Biochemist: The target is a DUF2141 domain-containing protein from Pseudomonadota.

Target sequence: MIRPALLSLALAAVALPGAARAQDPLDGSCAAGSGPKLYVNVTGLKDRSGRLKLELYPGNEEDFLKDDRTIKAEGKQMRRVWAPTPAAGAVSLCIRAPSAGQWALLFTHDRDGKNKFNFWQDGAGFPSNARLGRSRPKVRQALVNVPASGGQITVRAQYLKGLGGFAPLD

Starting minibinder sequence: MNLSAFHDEDDESILTIIDPDTGEYVRARIVSLGKDSDDYAIVRARAIEGNPRRVYTLRVDARSLYFGEPGVPFPAELVELSEE

In silico complex, binder last:
């Protein structure tokens, strides 16, 4: 059985610009670093445009959705990973938590690729999978316990649906 | 012109607006909502008290419009006050 693993290794060596992106101390890539891996299956994408993002915040209300520079200045840890939206098929993302324990996960579908949440068109998701509606996201919707051996969850994407706020498209 | 608005505790289609001229609270029902920009919405709300022809056209932060807590004021820009 010949596998393109040798070609993949060569491409991986060329593609290690992730090390050149060491200017992002929040890098949660599962390809590098340490800490347990969390696999996130995403369902219900509106389309396959743009990019997908996962973020892990400290698992408490004070730090959830806090500015990443402030989190770091306070000596706390946060992780972020981007991935291109797959053109078709199942969507599975991976992010490394800093350590085992309780974290707050946010999934974002950045449909225009501008790396700024566009309320009108972008998607969001949380481990609870509860309909967000018009509620401000609370940490309890985002909590995930990451085992030392790693874990796996499913997140259903939600999008703005008129005056009713964010909901799955079904 | 900037004013303060907040969500009704019981009806999500209603905003309470603090009239900048009188300082009085006016309850108004959202009759249209549209995108103004990535971060802002244009909302038209008709007074349910007093003169029912008064329509407030507001430019508001989209997150405040959708995720604001009832009774917690948020800024709104009065774009137009009309009678319809």
């Amino acid at each position: 059985m010949i596998r393109p693993a040798l070609l993949s290794l060569a491409l991986a060596a060329v593609a290690l610009p992730g090390a050149a992106r060491a200017q992002d101390p929040l890098d949660g890539s599962c390809a590098a670093g340490s800490g347990p891996k969390l696999y996130v299956n995403v369902t219900g994408l509106k389309d396959r445009s743009g990019r997908l993002k996962l973020e892990l915040y400290p698992g408490n209300e004070e730090d959830f959705l806090k500015d990443d520079r402030t989190i770091k200045a306070e000596g706390k840890q946060m992780r972020r990973v981007w991935a291109p939206t797959p053109a078709a098929g199942a969507v599975s993302l991976c992010i490394r938590a800093p350590s085992a324990g309780q974290w707050a996960l946010l999934f974002t579908h950045d449909r225009d690729g501008k790396n700024k949440f566009n309320f009108w068109q972008d998607g969001a998701g949380f481990p609870s999978n509860a309909r967000l509606g018009r509620s401000r996201p609370k940490v309890r919707q985002a909590l995930v316990n990451v085992p030392a051996s790693g874990g796996q969850i499913t997140v259903r994407a939600q999008y703005l649906k008129g005056l009713g706020g964010f909901a799955p498209l079904d | 012109m900037n004013l303060s608005a907040f969500h009704d505790e019981d009806d999500e289609s209603i905003l309470t607006i603090i009239d900048p001229d009188t300082g009085e609270y006016v309850r108004a029902r959202i009759v249209s909502l549209g995108k103004d920009s990535d971060d802002y919405a244009i909302v038209r709300a008709r007074a349910i008290e007093g003169n029912p022809r008064r329509v407030y056209t507001l430019r508001v932060d989209a997150r405040s419009l959708y995720f604001g807590e009832p009774g917690v004021p948020f800024p709104a820009e009065l774009v137009e006050l009309s009678e319809e």

Structural biologist: The structures and the direction of every change in binding are computed predictions, with no measurement to confirm them.

Biochemist: What happens with S13N, in a binder loop, and I30L, on its third strand?

Structural biologist: The mutant ranks higher and becomes the reference, the design we build on and compare against. The start has no reliable placement on the target, whereas now N13 hydrogen bonds to target R134, and L30 grazes target R134 and L163. Asparagine's longer reach may help, though both replacements arrive together.

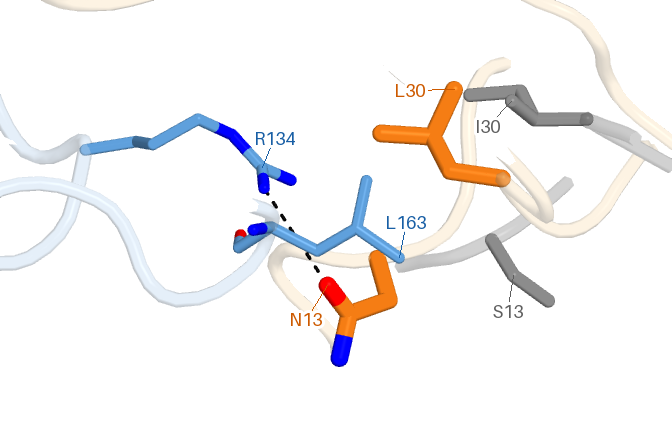
Binder I30L and S13N with target R134 and L163, showing old side chains in gray, new ones in orange and target residues in blue. In every panel, a dashed line is a polar contact in that particular model; the discussion ignores those that don't recur across predictions.

Biochemist: How about H7D, on the first strand, with N13Y?

Structural biologist: It ranks lower, and its placement becomes uncertain. In the reference, H7 brushes target R134 while N13 hydrogen bonds to it. Tyrosine may be too bulky to reproduce that bond.

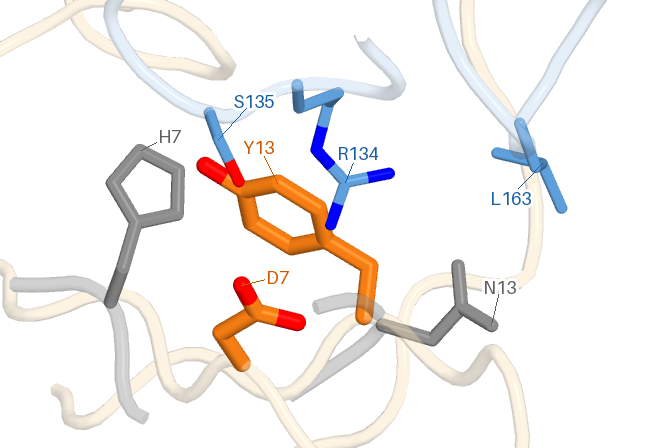
Binder H7D and N13Y, overlaid on the reference pose, with target R134, S135 and L163.

Biochemist: And V31I with K35F, both on the third strand?

Structural biologist: That ranks far lower, with no dependable docking. V31 only skims target L163, but K35 lies against target W120. Lysine's flexible chain can follow the face of a tryptophan, a fit that rigid phenylalanine may miss.

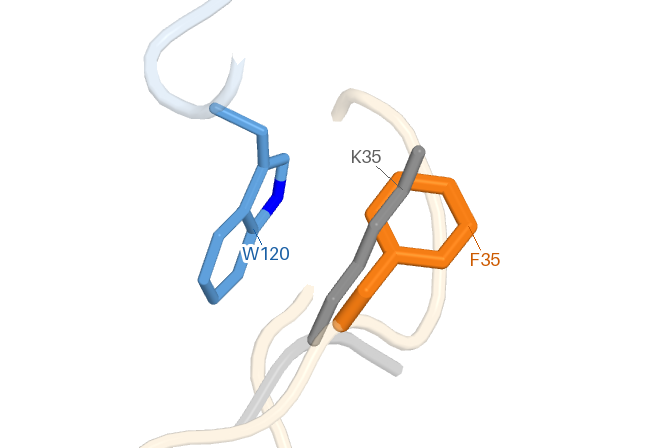
Binder K35F with target W120.

Biochemist: What do S32N on that strand and E69R in a loop do?

Structural biologist: They rank lower and leave the pose unresolved. S32 has slight contact with target L163, while E69 forms salt bridges with target R136 and K138. Arginine would put a positive charge beside two others, so repulsion is plausible.

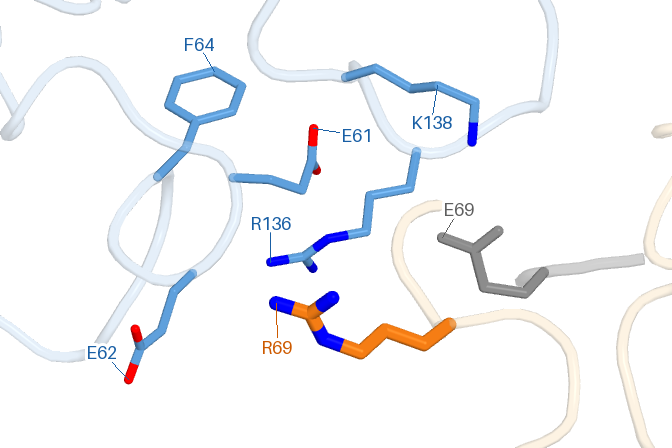
Binder E69R with target E61, E62, F64, R136 and K138.

Biochemist: Suppose K35L is paired with the loop replacement F67I?

Structural biologist: The pair ranks far lower and cannot be placed reliably. It alters both the lysine against target W120 and the ring resting on target F119, R136 and P137. Isoleucine is hydrophobic too, but may lack the flat surface those neighbours favor.

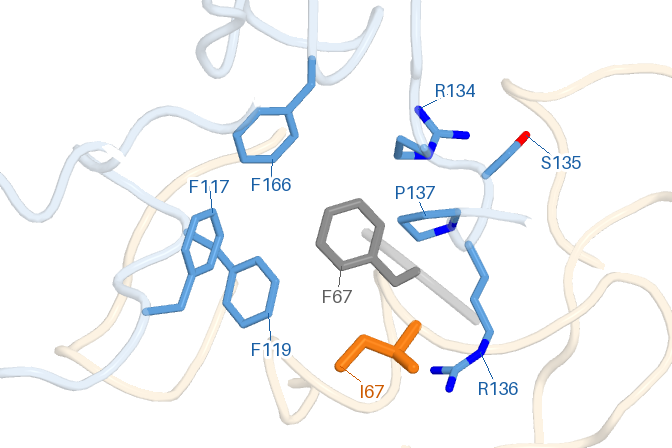
Binder F67I, overlaid on the reference pose, with target F117, F119, R134, S135, R136, P137 and F166.

Biochemist: What about L30I alone, restoring the starting residue?

Structural biologist: It ranks lower, and the pose is uncertain even with N13 present. So leucine itself matters here. Its faint contacts with target R134 and L163 don't explain why a shifted branch point has this effect.

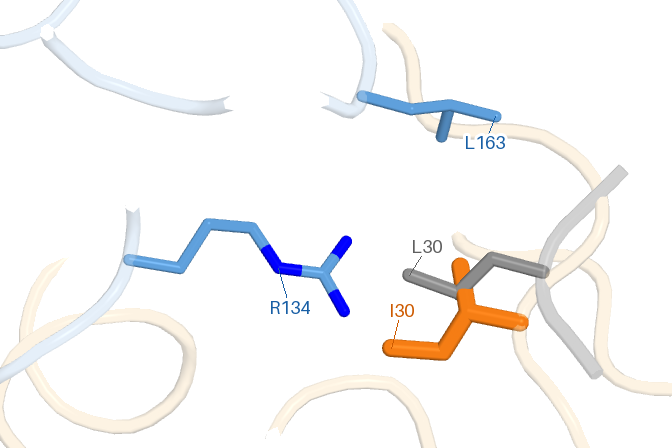
Binder L30I with target R134 and L163.

Biochemist: How does D39N, in a loop, fare with L65E, in the helix?

Structural biologist: This mutant ranks far lower, with no settled placement. Neutral asparagine cannot keep D39's salt bridge to target K116. L65 merely grazes target R134, and any attraction glutamate might offer there appears insufficient to compensate.

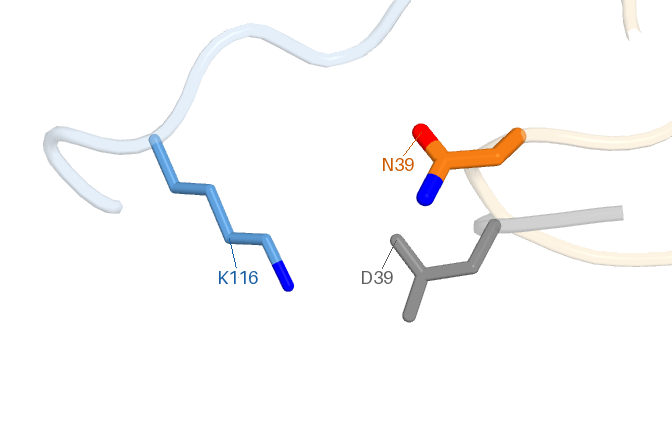
Binder D39N with target K116.

Biochemist: And the neighbouring loop replacements E12D and N13D?

Structural biologist: Together they rank lower, and the docking is unclear. E12 forms a salt bridge with target R131 and hydrogen bonds with target R134, which N13 also engages. Aspartate keeps glutamate's charge but is one carbon shorter, so reach may matter as much as charge.

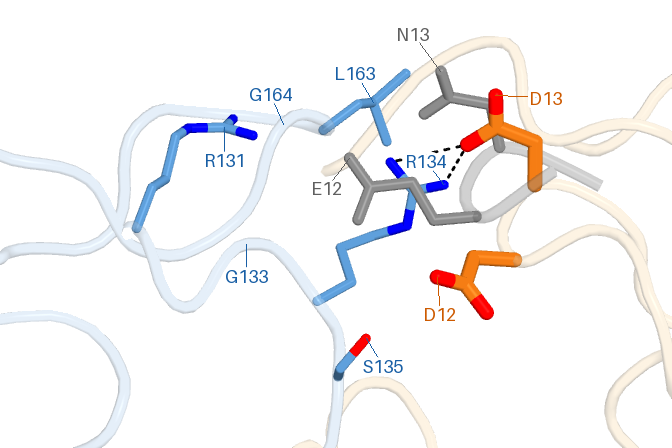
Binder E12D and N13D with target R131, G133, R134, S135, L163 and G164.

Biochemist: What comes of L30H with K35M?

Structural biologist: It ranks far lower and lacks a trustworthy pose. Histidine puts a polar ring where leucine brushes target R134 and L163. Methionine resembles lysine in shape but is neutral, perhaps forfeiting an attraction between the positive charge and the ring of target W120.

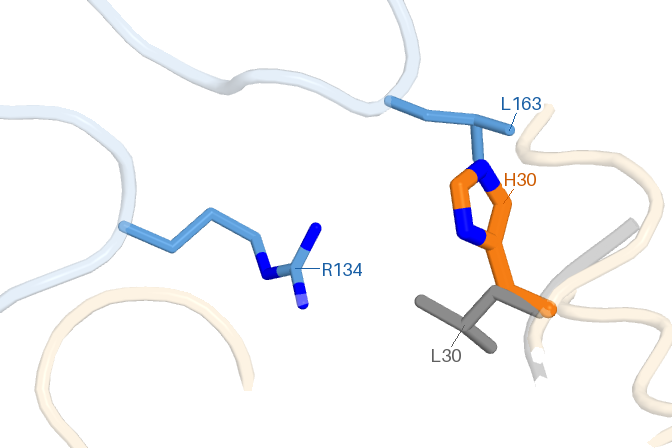
Binder L30H, overlaid on the reference pose, with target R134 and L163.

Biochemist: What does Y66L, in the helix, do alone?

Structural biologist: It ranks higher and becomes the reference. Tyrosine sits against target F119, R134 and L160, and leucine keeps the first two. Binder E12 also loses its packing against target R134. The smaller side chain may fit more comfortably, but the contacts alone don't explain the gain.

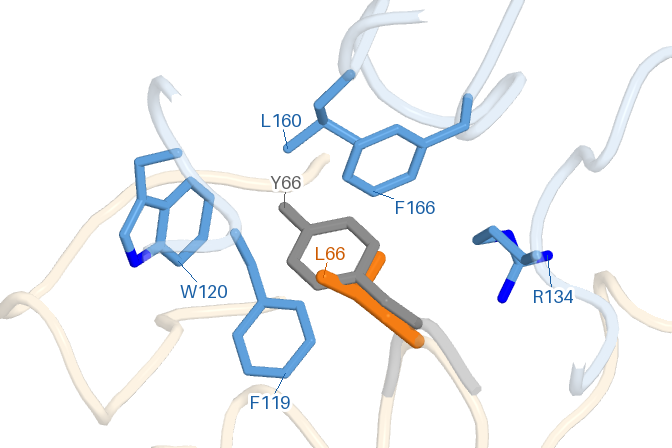
Binder Y66L with target F119, W120, R134, L160 and F166.

Biochemist: How about K35E with the helix replacement R63V?

Structural biologist: That ranks far lower, and the binder has no clear position. K35 and R63 lie against target W120 and F119, respectively. Long, positive side chains often suit aromatic faces, and an acid and a short valine are probably poor substitutes.

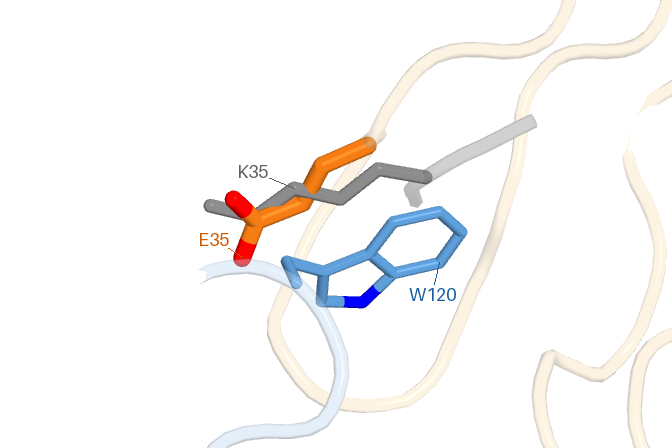
Binder K35E with target W120.

Biochemist: And N13Q with A41M, on the fourth strand?

Structural biologist: The mutant ranks lower. Q13 hydrogen bonds to the backbone of target L163 in place of target R134, while M41 still meets target W120. Binder L65 gains a backbone hydrogen bond to target R134, but binder D38 loses its own to target W120. The longer side chains may shift how the binder sits.

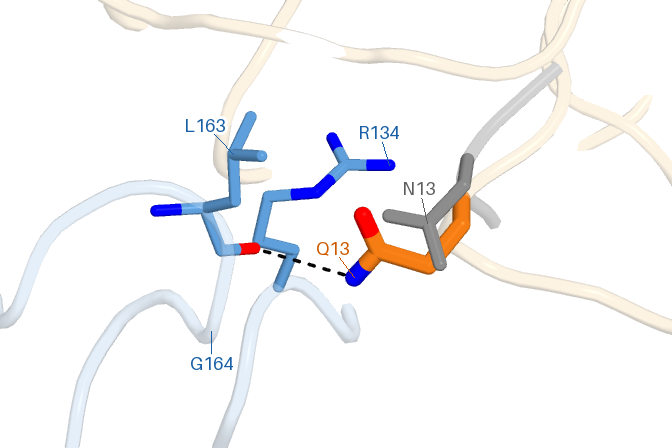
Binder N13Q with target R134, L163 and G164.

Biochemist: What if K35L comes with F67V?

Structural biologist: It ranks far lower, without a credible docking. In this reference, F67 nestles among target F119, L132, S135, P137 and F166, a space valine probably cannot fill. K35L also changes the contact with target W120, so the effects cannot be separated.

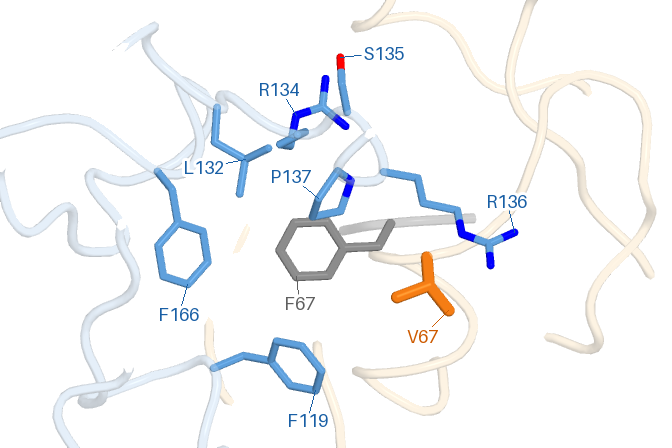
Binder F67V, overlaid on the reference pose, with target F119, L132, R134, S135, R136, P137 and F166.

Biochemist: Where do Y40L and A41L, both on the fourth strand, rank?

Structural biologist: Far lower, with the pose in doubt. Y40 only skims target W120, whereas A41 sits against it. Leucine may crowd a spot suited to alanine's methyl group, though losing the tyrosine could also matter.

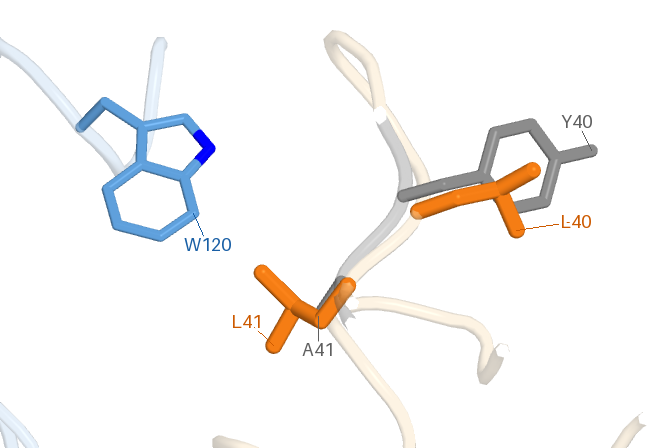
Binder A41L and Y40L with target W120.

Biochemist: What about G34E, on the third strand, with L65M?

Structural biologist: This ranks higher, and both replacements enter the reference. Like their predecessors, E34 just grazes target W120 and M65 target R134. Binder L66 now reaches target L160, while binder E69 loses its salt bridge to target R136. Better seating of the helix is possible, but neither replacement can be credited alone.

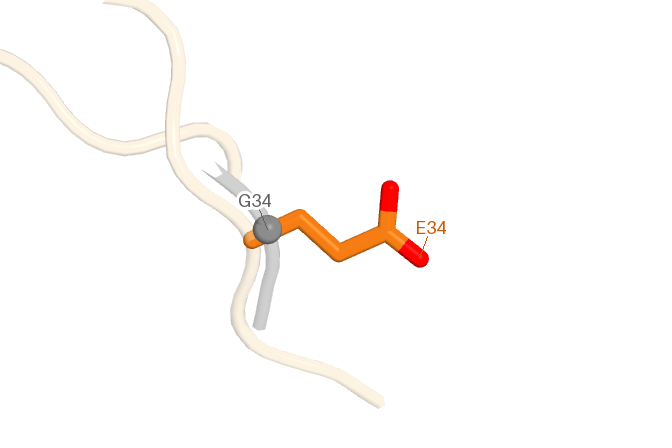
Binder G34E, with no target residue near enough to be drawn.

Biochemist: And V31F with the loop replacement P52G?

Structural biologist: The pair ranks higher and is carried into the reference. Position 31 still only brushes target L163, and position 52 has no lasting target contact either way. Elsewhere, binder L66 gains contact with target W120, and binder G68 forms backbone-to-backbone hydrogen bonds with target R134 and R136, although binder L30 loses its packing against target L163. The benefit therefore seems indirect.

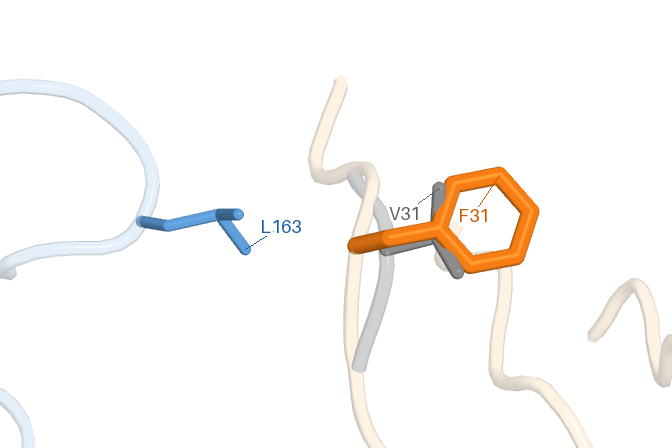
Binder V31F with target L163.

Biochemist: How do K35R and A41P fare?

Structural biologist: They rank far lower. Both positions still touch target W120, and binder A62 gains contact with target F119. However, W120 loses its backbone hydrogen bond from binder D38 and its contact with binder L66, and binder G68 loses its bond to target R134. Proline may distort the strand, or arginine's broad tip may fit differently despite keeping the charge.

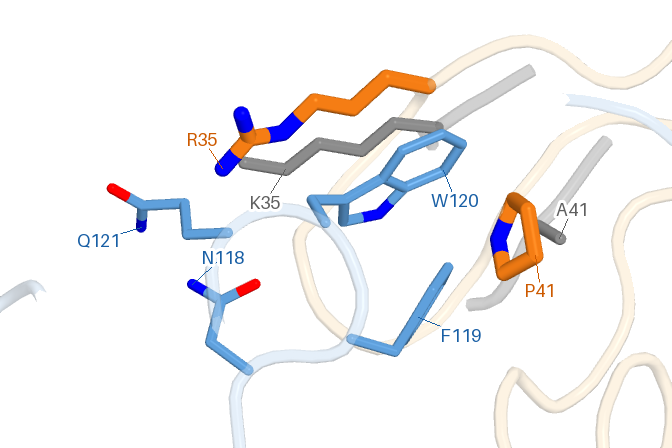
Binder K35R and A41P with target N118, F119, W120 and Q121.

Biochemist: What happens with N13I and M65W?

Structural biologist: The mutant ranks far lower. I13 rests against target R134, but its side chain cannot hydrogen bond. W65 adds packing and a backbone hydrogen bond to that arginine, and binder A62 and L66 gain contacts with target F119 and F166, respectively. Yet binder E12 and D38 lose their backbone hydrogen bonds to target R134 and W120, and binder R63 leaves target F119. The added packing apparently fails to make up for those losses.

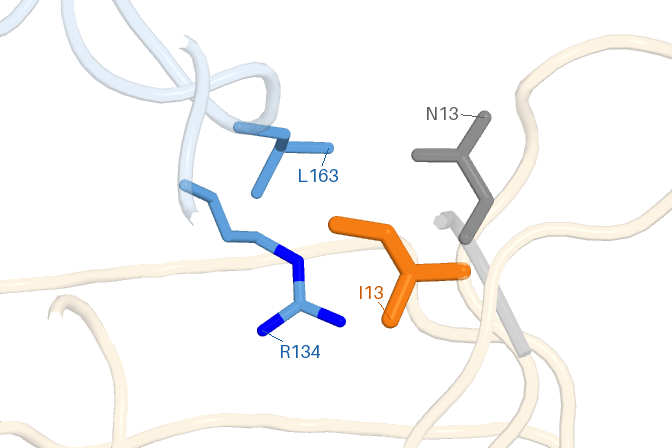
Binder N13I with target R134 and L163.

Biochemist: Which design is best overall?

Structural biologist: The reference carrying S13N, I30L, V31F, G34E, P52G, L65M and Y66L. It ranks far higher than the start, and its interface is predicted with confidence.

Final sequence: MNLSAFHDEDDENILTIIDPDTGEYVRARLFSLEKDSDDYAIVRARAIEGNGRRVYTLRVDARSMLFGEPGVPFPAELVELSEE

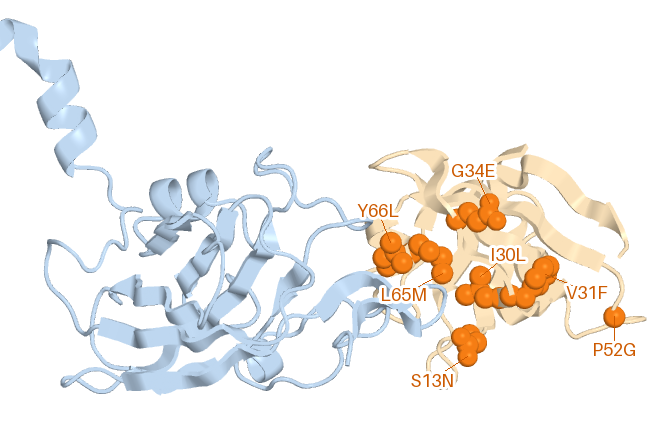
The whole final complex, with the target in pale blue, the binder in pale orange and side chains that differ from the start as orange spheres.

Biochemist: So what does this target want from a binder?

Structural biologist: The predictions favor close packing around target F119 and W120. Binder L33, K35 and A41 surround W120, and binder R63 lies against F119. Leucine at binder position 66 touches both rings and is preferred to tyrosine, while the aromatic binder F67 meets target F117, F119, R136, P137 and F166. At the margin, binder position 30 does better with leucine than isoleucine.

Around that core, they favor acids facing positive charges, with binder E12, D39 and E69 pairing with target R131, K116 and K138, respectively. Hydrogen bonds complete the fit: binder N13 to target R134, binder D38 to target N118, and backbone bonds from binder S37 and D38 to target W120 and from binder G68 to target R134 and R136.

They argue against replacing binder K35 or N13, enlarging A41, shrinking F67, or shortening, neutralizing or reversing those salt-bridging acids. Every mutant without K35 ranks far lower, even when the charge is kept. Each of these warnings comes from paired replacements, so the share belonging to any one position remains an inference.